The binder covers a largely helical surface on the Smr domain of endonuclease MutS2 from Lachnospira eligens. Two aspartates and a lysine form a charged patch there, next to a more hydrophobic stretch of tyrosine, isoleucine, valine and proline side chains that extends into a loop. All structures and binding outcomes described here come from prediction, not from measurement.

Target sequence: INLLGCTVDEAVARLDKYLDDAYIARIPQVRIVHGKGTGALRNGVTAYLRGVPYIKSFRLGEIGEGDAGVTIVDFK

Starting minibinder, 69 residues: SRIAELDRRAEEIVAAAEGAGPRRKRVLLRQAQEVKAELLDEIRRRREPPSAEIEDLAARFHAAIRRLQ

Modelled complex:
């Protein structure tokens, strides 16, 4: 999912729906594009992810995955 | 039933959110996320498309979580 250009509120609204759908579909991992920028969008995304009970773990992307502009989410 | 119980818990959360302060909203948000996760697990266990009733309940949780953010 690509959140570039979203406000934090818009991003969280889109994430809420997207993550639920991915979890129901039994997708093991998803990639969230938030960018580096000021860090506001990244911080808002990671704060939201901490409150999602069905997520196993999340981390910033590695080189080749989108680097610090991307968060990788693994579902339980 | 499990769906009826989740529906009642959703109604309680929405009602409690009315006029709630920031600390109360954080507690309710956590509760809403936990109850929604139970609904999603039920949907996954059934291994069939959710009914309109279940989709409506999921939409209520999305809306409640929006308001509690």
């Amino acid at each position: 999912i690509n959140l570039l250009g979203c406000t934090v509120d818009e991003a969280v609204a889109r994430l809420d729906k997207y993550l639920d759908d991915a979890y129901i579909a039994r997708i093991p991992q998803v990639r969230i594009v938030h960018g580096k920028g000021t860090g506001a969008l990244r911080n808002g995304v990671t704060a939201y992810l901490r409150g999602v009970p069905y997520i196993k773990s999340f981390r910033l992307g590695e080189i080749g995955e989108g680097d610090a502009g991307v968060t990788i989410v693994d579902f339980k | 039933s499990r769906i009826a119980e989740l529906d009642r818990r959703a109604e309680e959360i929405v009602a409690a959110a009315e006029g709630a302060g920031p600390r109360r909203k954080r507690v309710l948000l956590r509760q809403a996320q936990e109850v929604k996760a139970e609904l999603l697990d039920e949907i996954r266990r059934r291994r069939e498309p959710p009914s309109a009733e279940i989709e409506d309940l999921a939409a209520r949780f999305h809306a409640a979580i929006r308001r509690l953010q």

On helix 2 of the starting binder, Q33 and A37 lie against target P53, and K36 forms salt bridges with target D16 and D20. Binder L40, D41, I43 and R44 gather around target Y23 and I24. From helix 3, binder H62 hydrogen-bonds to both aspartates.

## Trial 1: Q33M/H62R/I65L

In mutant Q33M/H62R/I65L, predicted target binding is diminished relative to the starting design. Binder M33 gives up the glutamine's hydrogen bond to target Y48 and rests on V52 and P53. Binder R62 replaces the histidine's hydrogen bonds to target D16 and D20 with a salt bridge to D20, but comes close to the positive K17. Binder L65, like the isoleucine, only grazes target D16. This trial alone cannot assign the loss to any one change, and the starting design is retained.

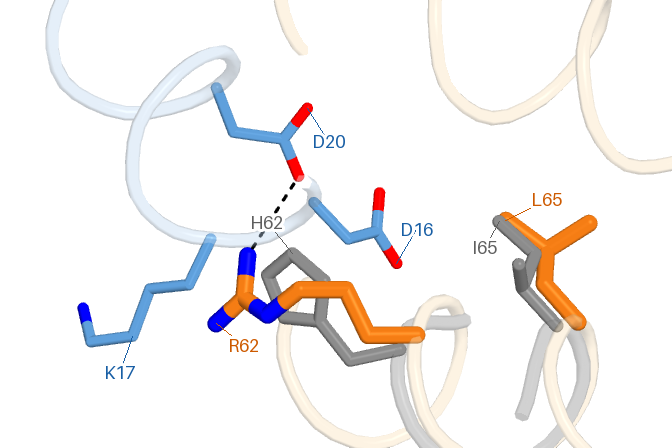
Binder changes H62R and I65L near target D16, K17 and D20, with old side chains in gray, new ones in orange and target residues in blue. Each close-up shows one of several predicted models, with close polar atoms joined by dashes; a bond that most other predictions lack is treated as absent in the text.

## Trial 2: Q33M

For Q33M alone, the predicted effect on binding is favorable. The binder loses its hydrogen bond to target Y48, but the methionine lies against Y48, V52 and P53. A flexible, nonpolar side chain plausibly suits this hydrophobic patch better than an amide. The result also points to H62R, I65L or their combination as the cause of the previous loss. Q33M is carried forward.

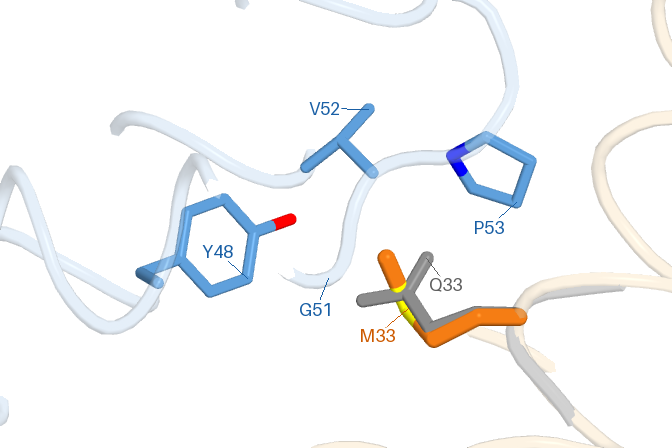
Binder change Q33M with target Y48, G51, V52 and P53.

## Trial 3: A37Y

A37Y is flagged for a possible large loss of predicted affinity against the best design so far. The binder's alanine touches only target P53, whereas the tyrosine also reaches Y23 and Y54. However, binder M33 loses contact with target Y48, binder R44 loses its hydrogen bond to the target Y23 backbone, and binder H62 no longer packs against target D20. The ring may be too bulky to let its neighbors settle. Alanine stays.

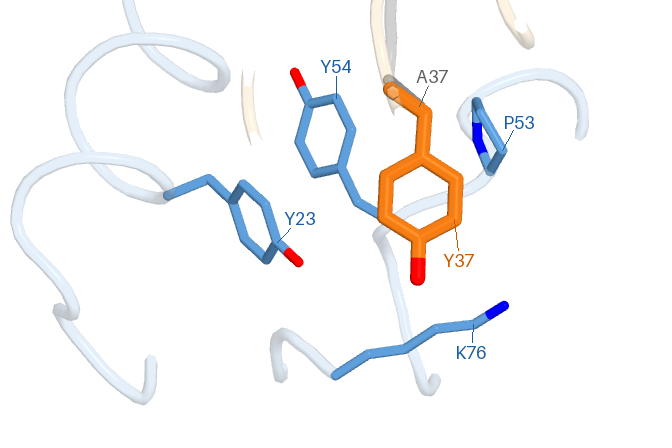
Binder change A37Y with target Y23, P53, Y54 and K76.

## Trial 4: M33L/D41V/R44M

Once M33L/D41V/R44M is introduced, the modelled interaction weakens sharply. Beforehand, binder M33 covers the patch around target P53, binder D41 hydrogen-bonds to target Y23, and binder R44 makes backbone hydrogen bonds with target Y23 and R26. The variant cannot be placed reliably on the target, so its contacts offer no explanation. Removing two polar side chains near target Y23 is one possible cause. All three changes are dropped.

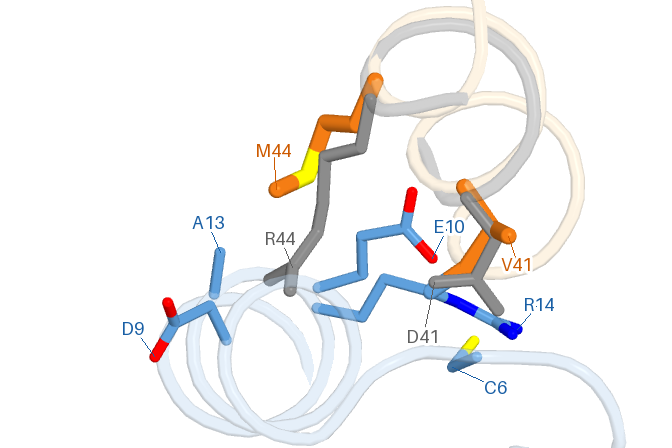
Binder changes R44M and D41V, with the old binder laid onto the new pose, beside target C6, D9, E10, A13 and R14.

## Trial 5: L40W/D41F/I43F

The L40W/D41F/I43F variant is predicted to be strongly detrimental. Binder W40 keeps the leucine's contacts with target D20, Y23, I24 and Y54 and adds a hydrogen bond to D20. Binder F41 touches target Y23 without the former hydrogen bond, and binder F43 loses the isoleucine's hold on target I24.

Elsewhere, binder E55 gains a salt bridge to target K17, while binder R44 and H62 lose hydrogen bonds to the target Y23 backbone and D16, respectively. Together, the three aromatic rings seem to shift the binder on the surface. None is kept.

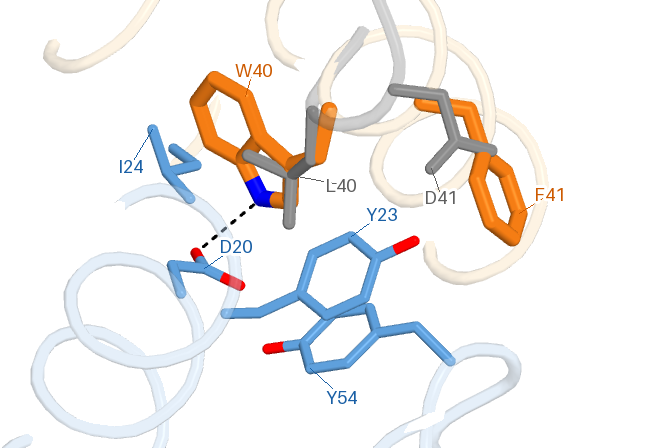
Binder changes L40W and D41F with target D20, Y23, I24 and Y54.

## Trial 6: G19A/R23E/M33Q

Weaker binding to the target is computed for G19A/R23E/M33Q. Binder positions 19 and 23 have no stable contact with the target before or after. The restored binder Q33 touches target G51 and P53 but lacks the methionine's contacts with Y48 and V52. That loss is consistent with trial 2, although indirect effects of the other changes cannot be excluded. The Q33M variant remains the best design so far.

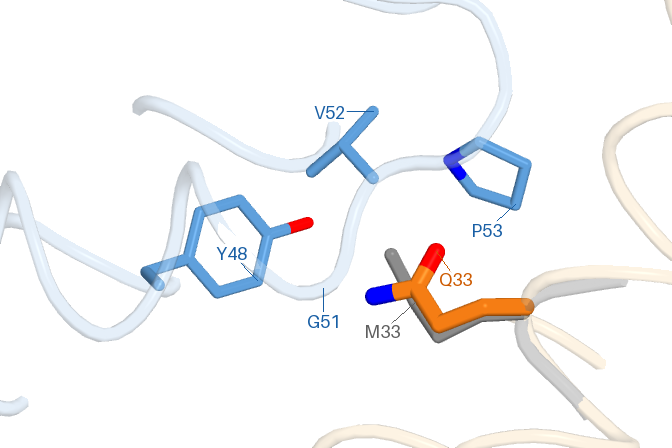
Binder change M33Q with target Y48, G51, V52 and P53.

## Trial 7: Q31E/A59R/H62R

Mutant Q31E/A59R/H62R shows enhanced target binding in the prediction. Binder positions 31 and 59 make no lasting target contact in either form. Binder R62 again trades the histidine's hydrogen bonds for a salt bridge with target D20, lying against D16 and the like-charged K17, and binder R66 picks up contact with target A13.

Added positive charge may suit the target's aspartates, but the same R62 contacts accompany a loss in trial 1, so the accompanying changes probably matter. All three changes are carried forward.

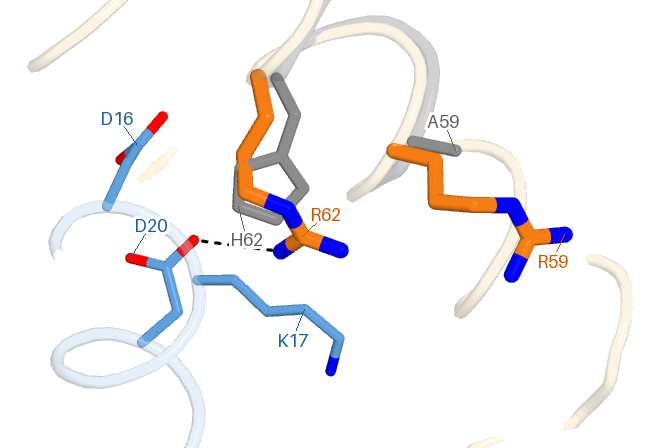
Binder changes H62R and A59R with target D16, K17 and D20.

## Trial 8: I43L

The computed effect of I43L on binding is highly unfavorable. Both side chains touch target I24, so the direct contact does not explain a loss this large. Nearby, binder R44 exchanges its hydrogen bond to the backbone of target Y23 for another with the same residue. Isoleucine's branching close to the main chain may help seat this end of helix 2, and it is retained.

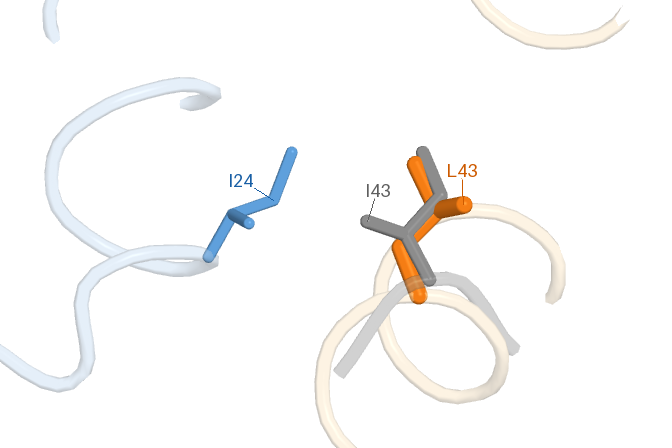
Binder change I43L with target I24.

## Trial 9: I65R

The prediction flags I65R as a possible affinity gain. On binder helix 3, the isoleucine scarcely reaches target D16, whereas the arginine forms a salt bridge with it and packs against both D16 and Y48. Its length and positive charge appear to turn a marginal position into a useful one. I65R joins the best design so far.

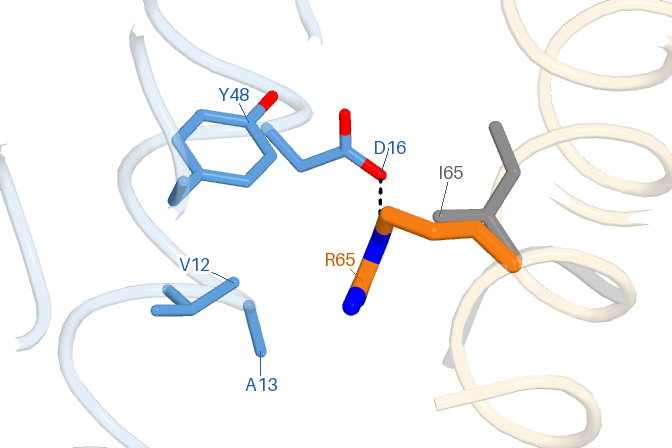
Binder change I65R with target V12, A13, D16 and Y48.

## Trial 10: R65L

With R65L in place, the predicted interaction weakens greatly. The binder's leucine only brushes target D16, and both the salt bridge and the contact with target Y48 disappear. Isoleucine and leucine both fall short of arginine, which suggests that this position needs reach and charge more than hydrophobicity. Binder R65 stays.

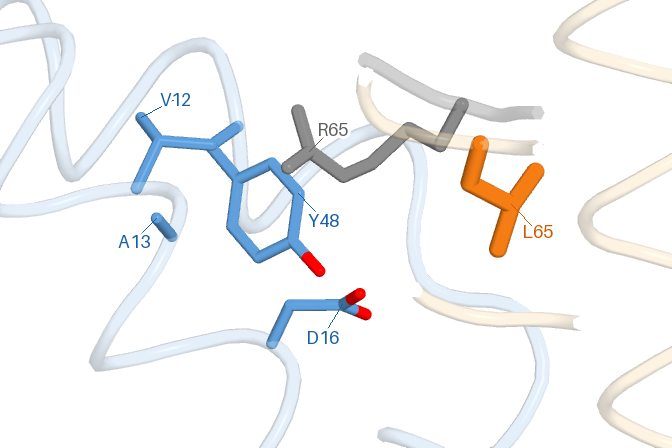
Binder change R65L with target V12, A13, D16 and Y48.

## Trial 11: A10L/M33Q/D41E

The A10L/M33Q/D41E variant is judged essentially inconsequential for predicted binding. Binder position 10, on helix 1, makes no stable target contact. Binder Q33 keeps target P53 but loses V52, while binder E41 preserves the hydrogen bond to target Y23 and adds packing against it.

In the best design so far, binder M33 no longer touches target Y48, so methionine may matter less than it did earlier. Compensation by the other changes is also possible. The variant is not adopted.

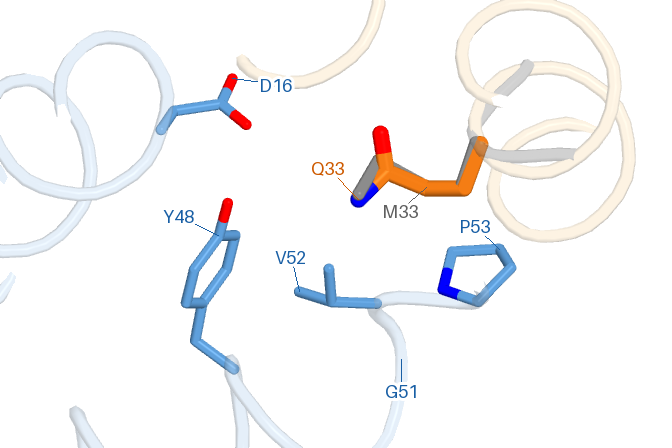
Binder change M33Q with target D16, Y48, G51, V52 and P53.

## Trial 12: D41E

Binding computed for D41E alone is about unaltered. The longer carboxylate side chain still hydrogen-bonds to target Y23 and now also lies against it. Elsewhere, binder R66 gains a salt bridge with target D9, and binder R44 loses its backbone hydrogen bond with target R26. Either acid seems an adequate partner for the tyrosine, and binder D41 is retained.

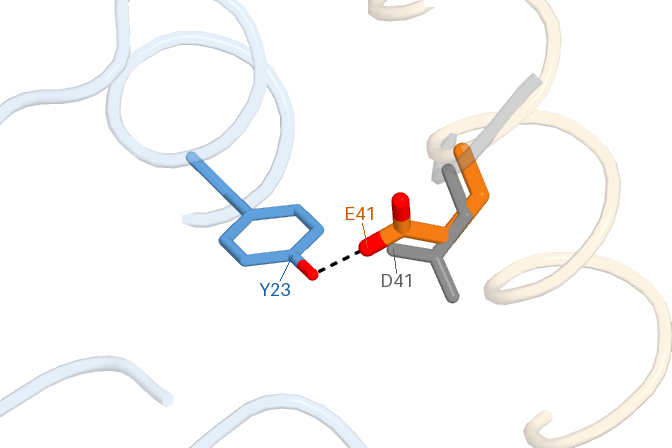
Binder change D41E with target Y23.

## Trial 13: D41M

In mutant D41M, modelled target binding is diminished. The methionine touches target Y23 but does not make the aspartate's hydrogen bond. Given that glutamate is tolerated, nonpolar contact appears to be a poor substitute for a carboxylate that can accept a bond from the tyrosine hydroxyl. The change is dropped.

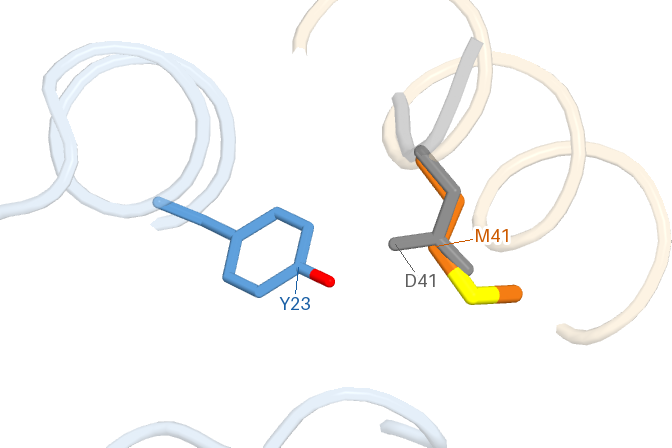
Binder change D41M with target Y23.

## Trial 14: M33L/E34W/Q69Y

For M33L/E34W/Q69Y, the predicted effect on binding is strongly unfavorable. Binder L33 keeps target P53 but loses V52, and binder W34 rests on target P53, which the glutamate only skims. At the binder's C terminus, Y69 retains a faint contact with target V12 and loses the one with Y48. These modest differences do not readily explain the size of the loss, and no single change can be blamed. None is kept.

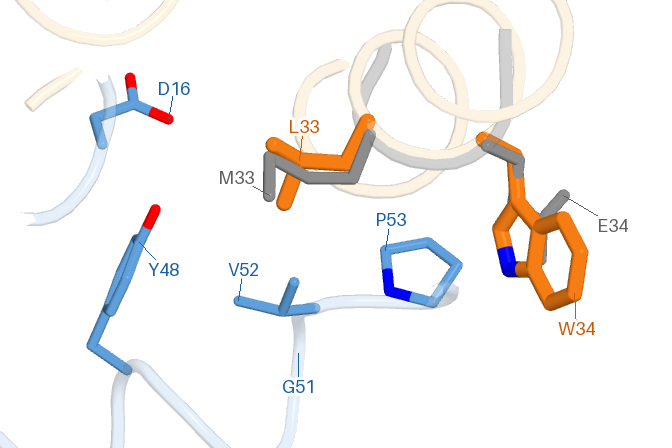
Binder changes M33L and E34W with target D16, Y48, G51, V52 and P53.

## Final design and target preferences

The best design overall is that of trial 9, which carries Q31E/Q33M/A59R/H62R/I65R. It is predicted to bind far better than the starting design, and its interface is modelled with confidence.

Final sequence: SRIAELDRRAEEIVAAAEGAGPRRKRVLLREAMEVKAELLDEIRRRREPPSAEIEDLARRFRAARRRLQ

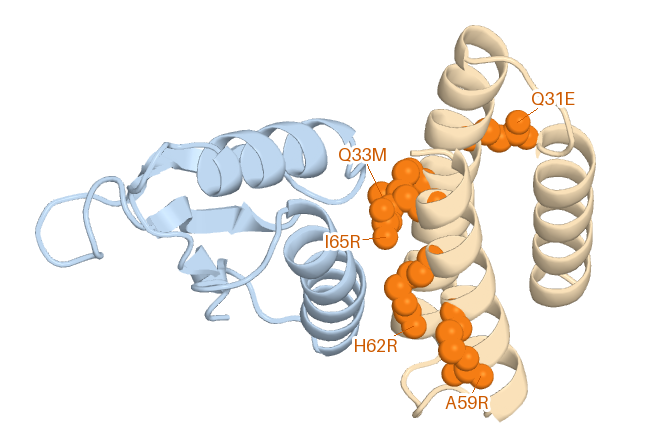
The whole final complex, with the target in pale blue, the binder in pale orange and side chains that differ from the start as orange spheres.

The predictions favor long, positive side chains facing target D16 and D20, supplied here by binder K36, R62 and R65. Only R65 is supported by single changes, since K36 is never varied and R62 enters together with E31 and R59. Beside target V52 and P53, they favor methionine at binder position 33, although its advantage over glutamine seems to depend on context, and the small alanine at position 37.

Around target Y23 and I24, the favored binder keeps L40 and I43 for packing, an aspartate or glutamate at 41 for hydrogen bonding, and R44 for its backbone hydrogen bonds. Binder L40 and R44 are changed only in combinations, so their roles are less certain. In the binder, the predictions argue against tyrosine at 37, methionine at 41, leucine at 43 or 65, and a cluster of aromatic rings at 40, 41 and 43.